Researcher: The target is a PKD domain-containing protein from Bacteroidota.

Target sequence: MKATSVLFVAFLFFAASCGKTPFPCFIVSEKEDSIPVNKMVYFNAICSDNAKEYFWAFPNDSVAYEEYVGYIFRDTGNAEVSLMVGNGNKTQRMVKHLHVVQ

Starting minibinder sequence: NNNNKFEGGISKEELEEIARKFAKGELSDEELEEKYVELFSKYPIETLKAFRDNSSEAYQLLLYVADDKEKARRLVQKPARVVRELIEEYEAQQ

The predicted pose of the binder on its target:
């Protein structure tokens, strides 16, 4: 039997213990189409489902790992914010497009 | 422009009423989920998708109703799950 067969058996055991698929969800403290530039904006992943770990990506290669984080946008226009959530085994990611204004 | 509704048409009043009952201890976790299913099942698929994609105002309301983090988590995790599952069920039948 090849390594594939061993992985299949191990997968069956770990599938029983893997826990449920995580689903990202986050709350923005400002209206998403009117994000104030140069002001702290808060991002809260508390609404995520089956999540134990968090990974945020903000503009300018800024990252964060907490469930609740603040970020200051320095440029007006479109900004992408992504959240990836994980349960130690599975991960899933979402992106929101925010509009930053003066 | 409808101050009584979130984006897509979900009733602010109905959602807040459910949340306040839970925060007062009048609903169990199971009853909370049942109330959310009852609420969101009334809406067409496009309203549910709009809520899924643009729900921060609704979740901010729910967070402000809660008096501790454990209650806050339960109030906001269940609507996200319920709406996702209703959308999945709808799409599986198409």
């Amino acid at each position: 039997m090849k390594a594939t067969s061993v992985l299949f058996v191990a997968f069956l055991f770990f599938a029983a213990s893997c826990g449920k698929t995580p689903f990202p969800c986050f709350i923005v403290s400002e209206k998403e189409d009117s994000i104030p530039v140069n002001k702290m904006v808060y991002f809260n992943a508390i609404c995520s489902d089956n999540a134990k770990e968090y990974f945020w990506a903000f503009p300018n290669d800024s990252v964060a790992y907490e469930e609740y984080v603040g970020y200051i946008f320095r440029d007006t226009g479109n900004a992408e914010v992504s959240l990836m959530v994980g349960n130690g085994n599975k991960t899933q990611r979402m992106v929101k497009h925010l509009h930053v204004v003066q | 422009n409808n101050n009584n509704k979130f984006e897509g048409g979900i009733s602010k009043e109905e959602l807040e009423e459910i949340a306040r009952k839970f925060a007062k201890g009048e609903l169990s976790d199971e009853e909370l989920e049942e109330k959310y299913v009852e609420l969101f099942s009334k809406y067409p698929i496009e309203t549910l998708k709009a809520f899924r994609d643009n729900s921060s105002e609704a979740y901010q309301l729910l967070l402000y109703v809660a008096d501790d983090k454990e209650k806050a988590r339960r109030l906001v995790q269940k609507p996200a799950r319920v709406v996702r599952e209703l959308i999945e069920e709808y799409e599986a039948q198409q």

Modeller: Every structure and outcome here is a computed prediction, not a laboratory measurement.

Researcher: The first binder mutant combines Gln60→Arg and Ala80→Asp. Gln60, on helix 4, hydrogen-bonds to the backbone of target Val28, while Ala80, on helix 5, grazes target Cys25 and Cys47. Does the pair damage the interface?

Modeller: Yes, predicted binding suffers, so the starting design remains the parent. The mutant has no reliable placement on the target, and neither edit can be blamed alone.

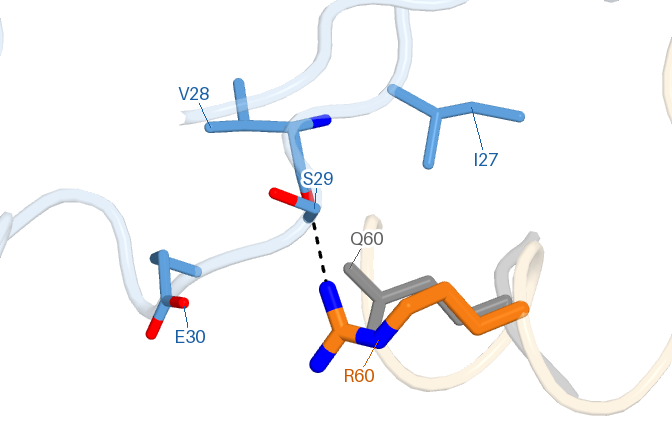
Gln60→Arg near target Ile27, Val28 and Ser29, with the old side chain gray, the new one orange and target residues blue. Throughout, dashed lines are the polar contacts of just the one model drawn; the description keeps to bonds found in a majority of the models.

Researcher: Is Gln60→Leu alone, replacing that same hydrogen-bond partner of target Val28, a gain or a loss?

Modeller: A large predicted gain, and this mutant becomes the parent. Leu60 gives up the hydrogen bond and rests against target Ile27. Covering that hydrophobic side chain is probably worth more than a polar contact that competes with water.

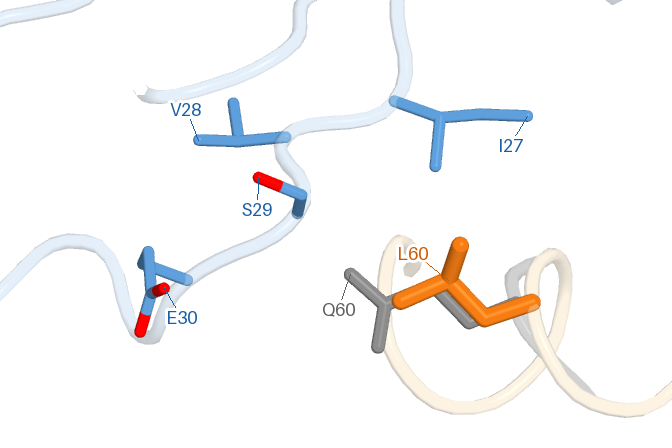
Gln60→Leu near target Ile27, Val28 and Ser29.

Researcher: Thr47, on binder helix 3, has no lasting target contact, and Leu63, on helix 4, lies against target Ile46. Is Thr47→Ala with Leu63→Ile predicted to improve on the parent?

Modeller: Yes, an improvement, and both edits carry forward. Ala47 makes no lasting contact either, Ile63 only brushes target Ile27, Asn44 and Ile46, and binder Lys69 loses a contact with Ile46. These contacts do not explain the gain, and either edit could be responsible.

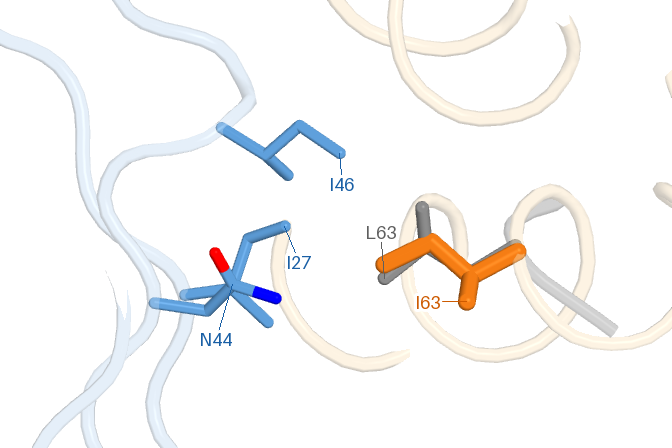
Leu63→Ile beside target Ile27, Asn44 and Ile46.

Researcher: Arg73, on binder helix 5, leans on target Ile46 and forms a salt bridge with Glu67. Does Arg73→Glu harm the interface?

Modeller: Yes, modelled binding suffers badly, so Arg73 stays. Glu73 still touches Ile46, but puts a negative charge beside target Glu67, probably turning attraction into repulsion. Binder Tyr59 gains contact with target Cys25, and binder Gln77 shifts its hydrogen bond from the backbone of target Ser48 to that of Ile46.

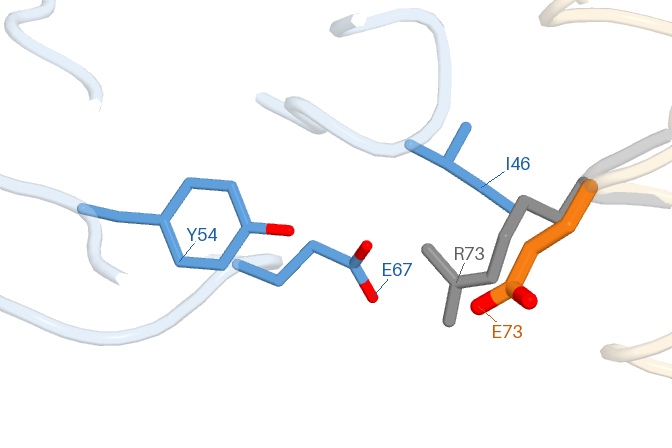
Arg73→Glu with target Ile46, Tyr54 and Glu67.

Researcher: Binder Ala80 makes only light contact with target Cys25 and Cys47. Is Ala80→Phe a gain or a loss?

Modeller: A large predicted loss, and the parent stands. No dependable binding arrangement emerges. There may be room for only a small side chain here, which would also fit the earlier mutant containing Asp80.

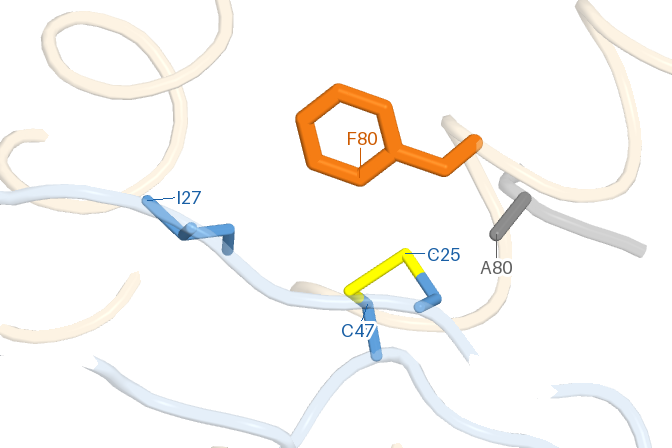
Ala80→Phe beside target Cys25, Ile27 and Cys47.

Researcher: Arg73→Ala shortens the binder side chain that reaches target Ile46 and Glu67. Is it expected to beat the parent?

Modeller: No, it is a big step backward and is dropped. Ala73 still meets Ile46, and binder Gln77 adds a hydrogen bond to that residue's backbone, but the salt bridge is gone. Alanine brings no repulsion, so losing arginine's charge and reach seems costly in itself.

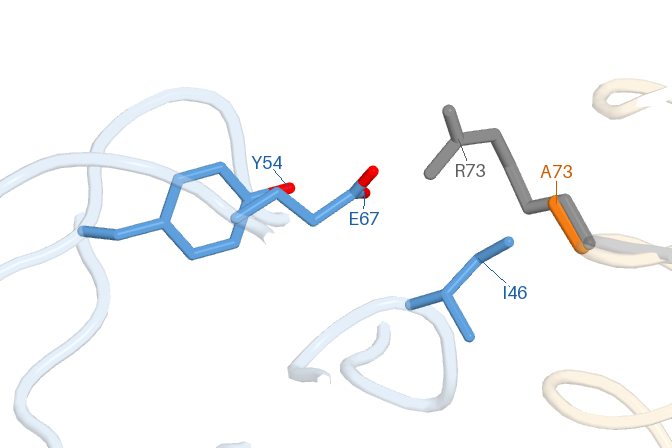
Arg73→Ala with target Ile46, Tyr54 and Glu67.

Researcher: Val76, on binder helix 5, nestles against target Ile46 and Cys47. Does Val76→Met damage the interface?

Modeller: Yes, predicted binding suffers severely, and valine is kept. The mutant cannot be placed with confidence. Methionine is also hydrophobic, but may be too long for a spot where the helix lies close to the target.

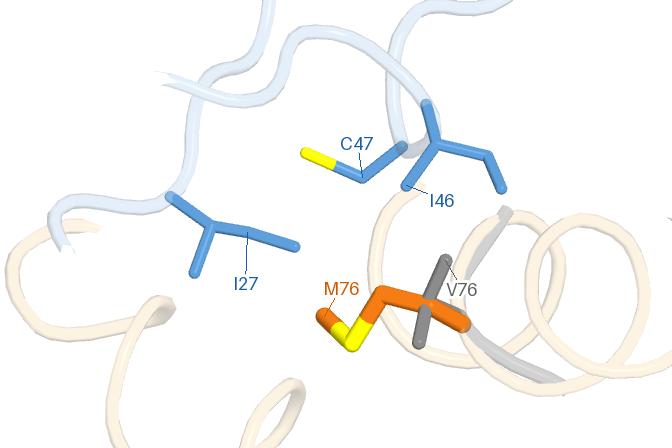
Val76→Met, overlaid on the parent's pose, with target Ile27, Ile46 and Cys47.

Researcher: Leu60→Gln restores the binder's original residue where leucine now touches target Ile27. Gain or loss?

Modeller: A loss in the prediction, so Leu60 remains. Gln60 also touches Ile27 here, which suggests that contact alone is not enough: a hydrocarbon side chain probably suits this patch better than a polar amide.

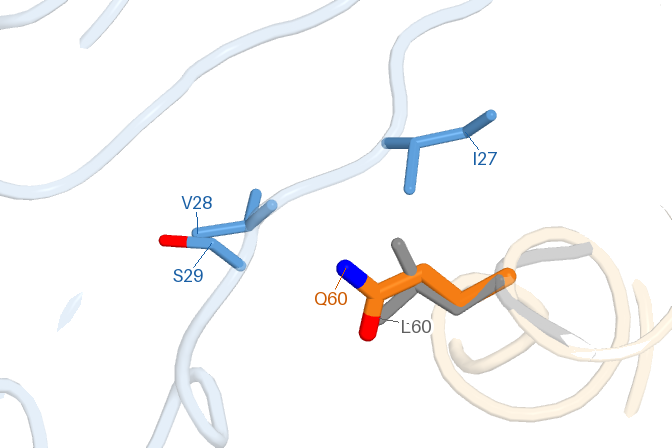
Leu60→Gln near target Ile27, Val28 and Ser29.

Researcher: Arg73→Val puts a branched hydrophobic residue where the binder's arginine meets target Ile46 and Glu67. Is that an improvement?

Modeller: No, it is predicted to be far worse, and the parent is unchanged. Val73 keeps the Ile46 contact without the salt bridge. Glutamate, alanine and valine all share that pattern, pointing to the pairing with Glu67 as arginine's key contribution.

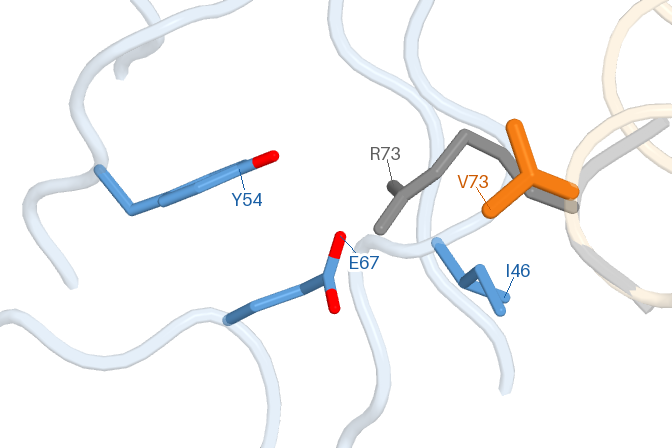
Arg73→Val with target Ile46, Tyr54 and Glu67.

Researcher: Ser56, on binder helix 4, touches target Ile27 and hydrogen-bonds to the backbone of Val28. Does Ser56→Gly hurt the interface?

Modeller: Yes, computed binding falls sharply, so Ser56 stays. The mutant's position on the target is uncertain. Glycine has no hydroxyl to offer the backbone, and its flexibility may also loosen the helix.

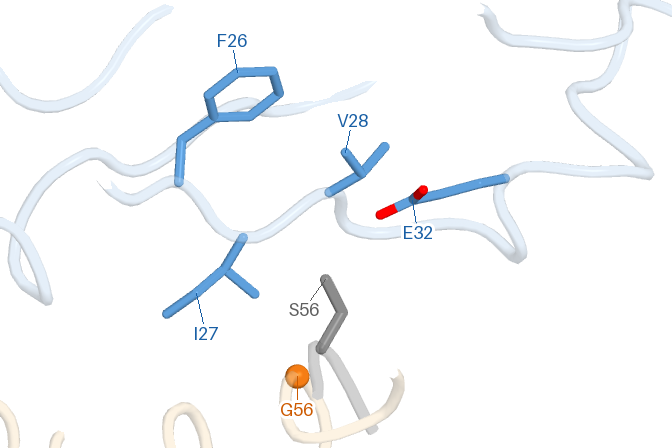
Ser56→Gly near target Ile27, Val28 and Glu32.

Researcher: Lys69, on binder helix 5, also forms a salt bridge with target Glu67. Is Lys69→Trp a gain or a loss?

Modeller: A heavy predicted loss, and lysine is retained. Trp69 lies against target Asn44 and Ile46, but the added packing apparently cannot replace the charge pair. Glu67 seems to favor having both binder Lys69 and Arg73 nearby.

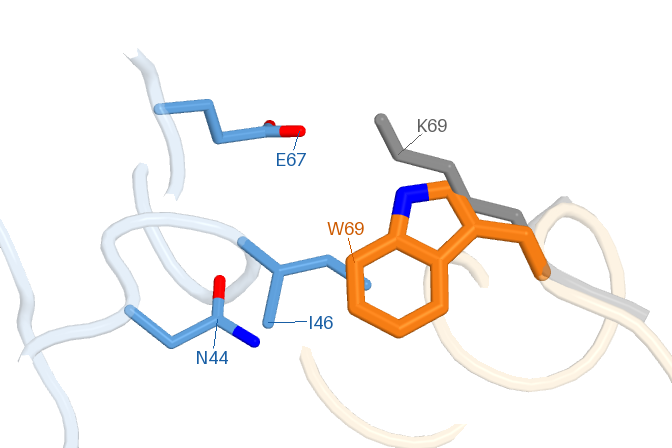
Lys69→Trp with target Asn44, Ile46 and Glu67.

Researcher: Further along binder helix 5, Gln77 hydrogen-bonds to the backbone of target Ser48 and touches Asp49. Binder Arg84 rests on target Phe23 and forms a salt bridge with Asp49. Does Gln77→Lys with Arg84→Ser improve on the parent?

Modeller: No, the prediction is a major step backward, and neither edit is kept. There is no trustworthy pose to inspect. Serine cannot form the salt bridge, and lysine may be a poor substitute for glutamine's amide, but their effects cannot be separated.

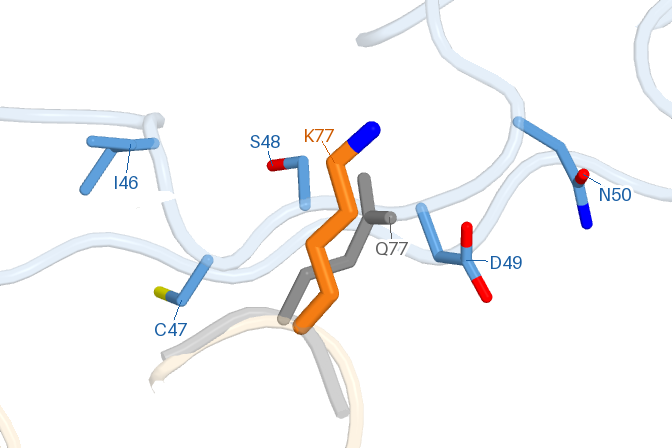
Gln77→Lys near target Cys47, Ser48 and Asp49.

Researcher: On the same binder helix, Arg81 forms a salt bridge with target Asp49, and Glu88 skims target Phe23. Does Arg81→Thr with Glu88→Tyr damage the interface?

Modeller: Yes, binding is expected to suffer greatly, so the parent stands. The mutant finds no convincing placement. Removing a positive partner of Asp49 is a plausible cause, though the bulky tyrosine could also contribute.

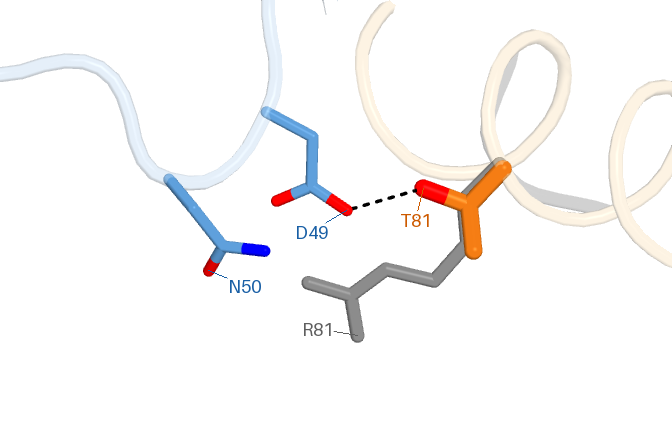
Arg81→Thr beside target Asp49 and Asn50.

Researcher: On binder helix 4, Ser56 contacts target Ile27 and the Val28 backbone, while Tyr59 lies across target Ile27 and Cys47. Is Ser56→Thr with Tyr59→Asp a gain or a loss?

Modeller: A large modelled loss, and both are discarded. The bound arrangement is too uncertain to assign contacts. Aspartate would put a charge against a hydrophobic patch, and threonine's extra methyl might crowd the target backbone; either could matter.

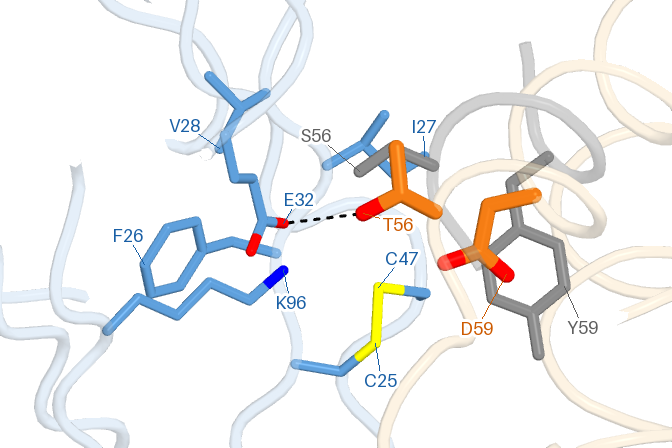
Ser56→Thr and Tyr59→Asp with target Cys25, Ile27, Val28 and Cys47.

Researcher: Ala72, on binder helix 5, only just reaches target Ile46. Is Ala72→Lys predicted to be an improvement?

Modeller: No, a step backward, so alanine stays. Lys72 touches Ile46 just as lightly and forms no salt bridge, while binder Leu60 gains contact with target Ser29. The contacts offer no clear reason for the decline.

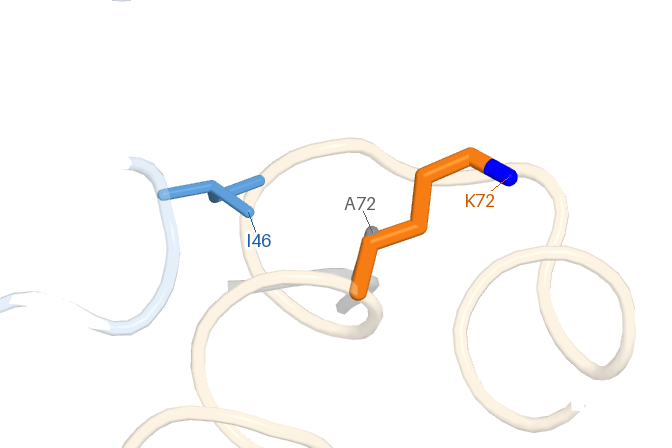
Ala72→Lys beside target Ile46.

Researcher: Pro79 sits within binder helix 5, without consistent target contact. Does Pro79→Ala harm the interface?

Modeller: No, predicted binding benefits, and this mutant becomes the parent. Ala79 has no consistent contact either. Elsewhere, binder Asp53 gains a backbone hydrogen bond with target Lys96, binder Gln77 gains one to the backbone of target Ile46, and binder Val76 loses its Ile46 contact. Proline disrupts helical hydrogen bonding, so alanine may let the helix settle more favorably.

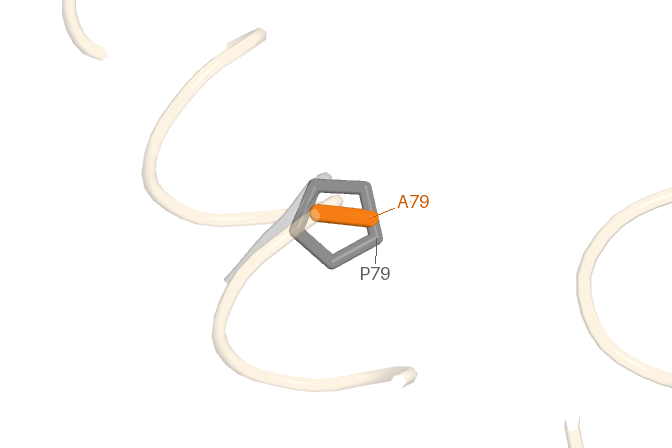
Pro79→Ala, with no target residue near enough to be drawn.

Researcher: Binder Tyr59 covers target Ile27 and Cys47, and binder Arg84 engages target Phe23 and Asp49. Is Tyr59→Phe with Arg84→Lys a gain or a loss?

Modeller: A large predicted loss, and neither carries forward. Phe59 keeps tyrosine's contacts and Lys84 still touches Phe23, but its salt bridge to Asp49 is missing, as is binder Gln77's bond to target Ile46. Lysine's shorter reach may be the cause, although a role for tyrosine's hydroxyl cannot be excluded.

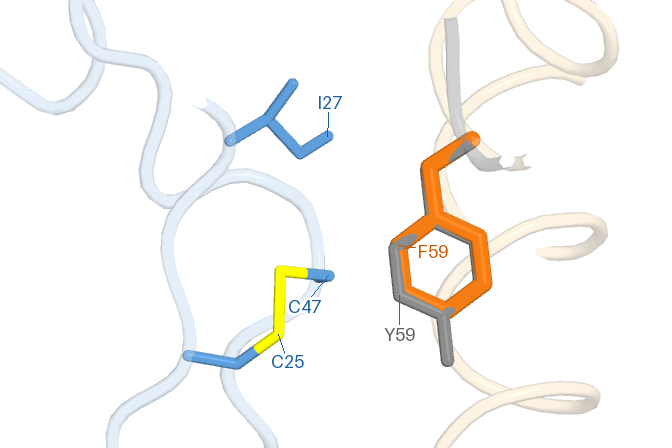
Tyr59→Phe with target Cys25, Ile27 and Cys47.

Researcher: Asp53, on binder helix 3, has that backbone hydrogen bond with target Lys96, and binder Ser56 touches target Ile27 and bonds to Val28. Does Asp53→Glu with Ser56→Ala improve on the parent?

Modeller: No, it is computed to be much worse, and the parent is kept. Glu53 merely grazes Lys96, and Ala56 touches Ile27 without bonding to Val28. Binder Ile63 and Val76 gain contact with target Ile46, apparently too little to compensate. The missing hydroxyl would fit the glycine result, but neither edit is isolated here.

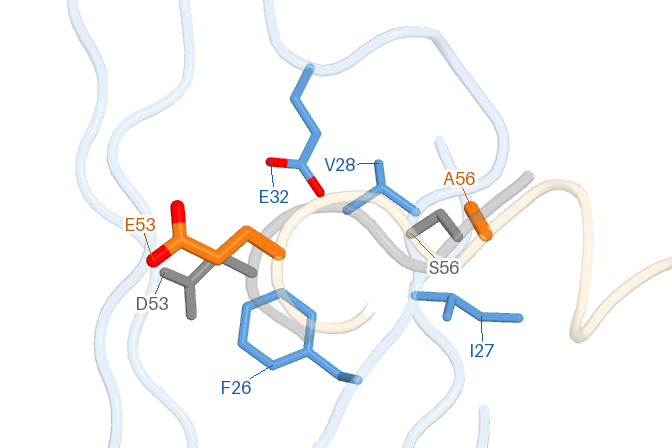
Ser56→Ala and Asp53→Glu with target Ile27, Val28 and Glu32.

Researcher: Which design is best overall?

Modeller: The one carrying Thr47→Ala, Gln60→Leu, Leu63→Ile and Pro79→Ala. It is predicted to be far better than the start, with a confidently modelled interface.

Final sequence: NNNNKFEGGISKEELEEIARKFAKGELSDEELEEKYVELFSKYPIEALKAFRDNSSEAYLLLIYVADDKEKARRLVQKAARVVRELIEEYEAQQ

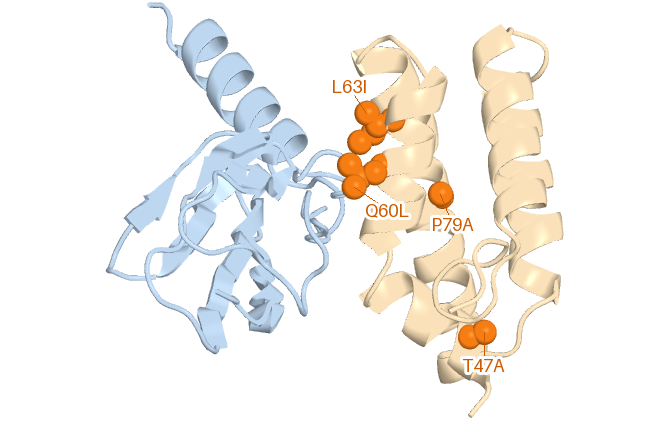
The whole final complex, with the target pale blue, the binder pale orange and side chains that differ from the start as orange spheres.

Researcher: What does this target want from a binder?

Modeller: The predictions favor a hydrophobic center, with binder Tyr59 and Leu60 on target Ile27, and Tyr59 and compact Val76 on target Cys47. Hydrogen bonds surround it, from binder Ser56 to the target's Val28 backbone, from binder Gln77 to its Ile46 and Ser48 backbone, and between binder Asp53 and target Lys96.

They also favor long, positive side chains along binder helix 5: Lys69 and Arg73 for target Glu67, and Arg81 and Arg84 for target Asp49, though the latter two change only in double mutants. Within that helix, alanine is preferred to proline at 79.

On the binder, the predictions argue against removing or reversing those charges, replacing Ser56, returning to glutamine at 60, or putting larger side chains at 72, 76 and 80.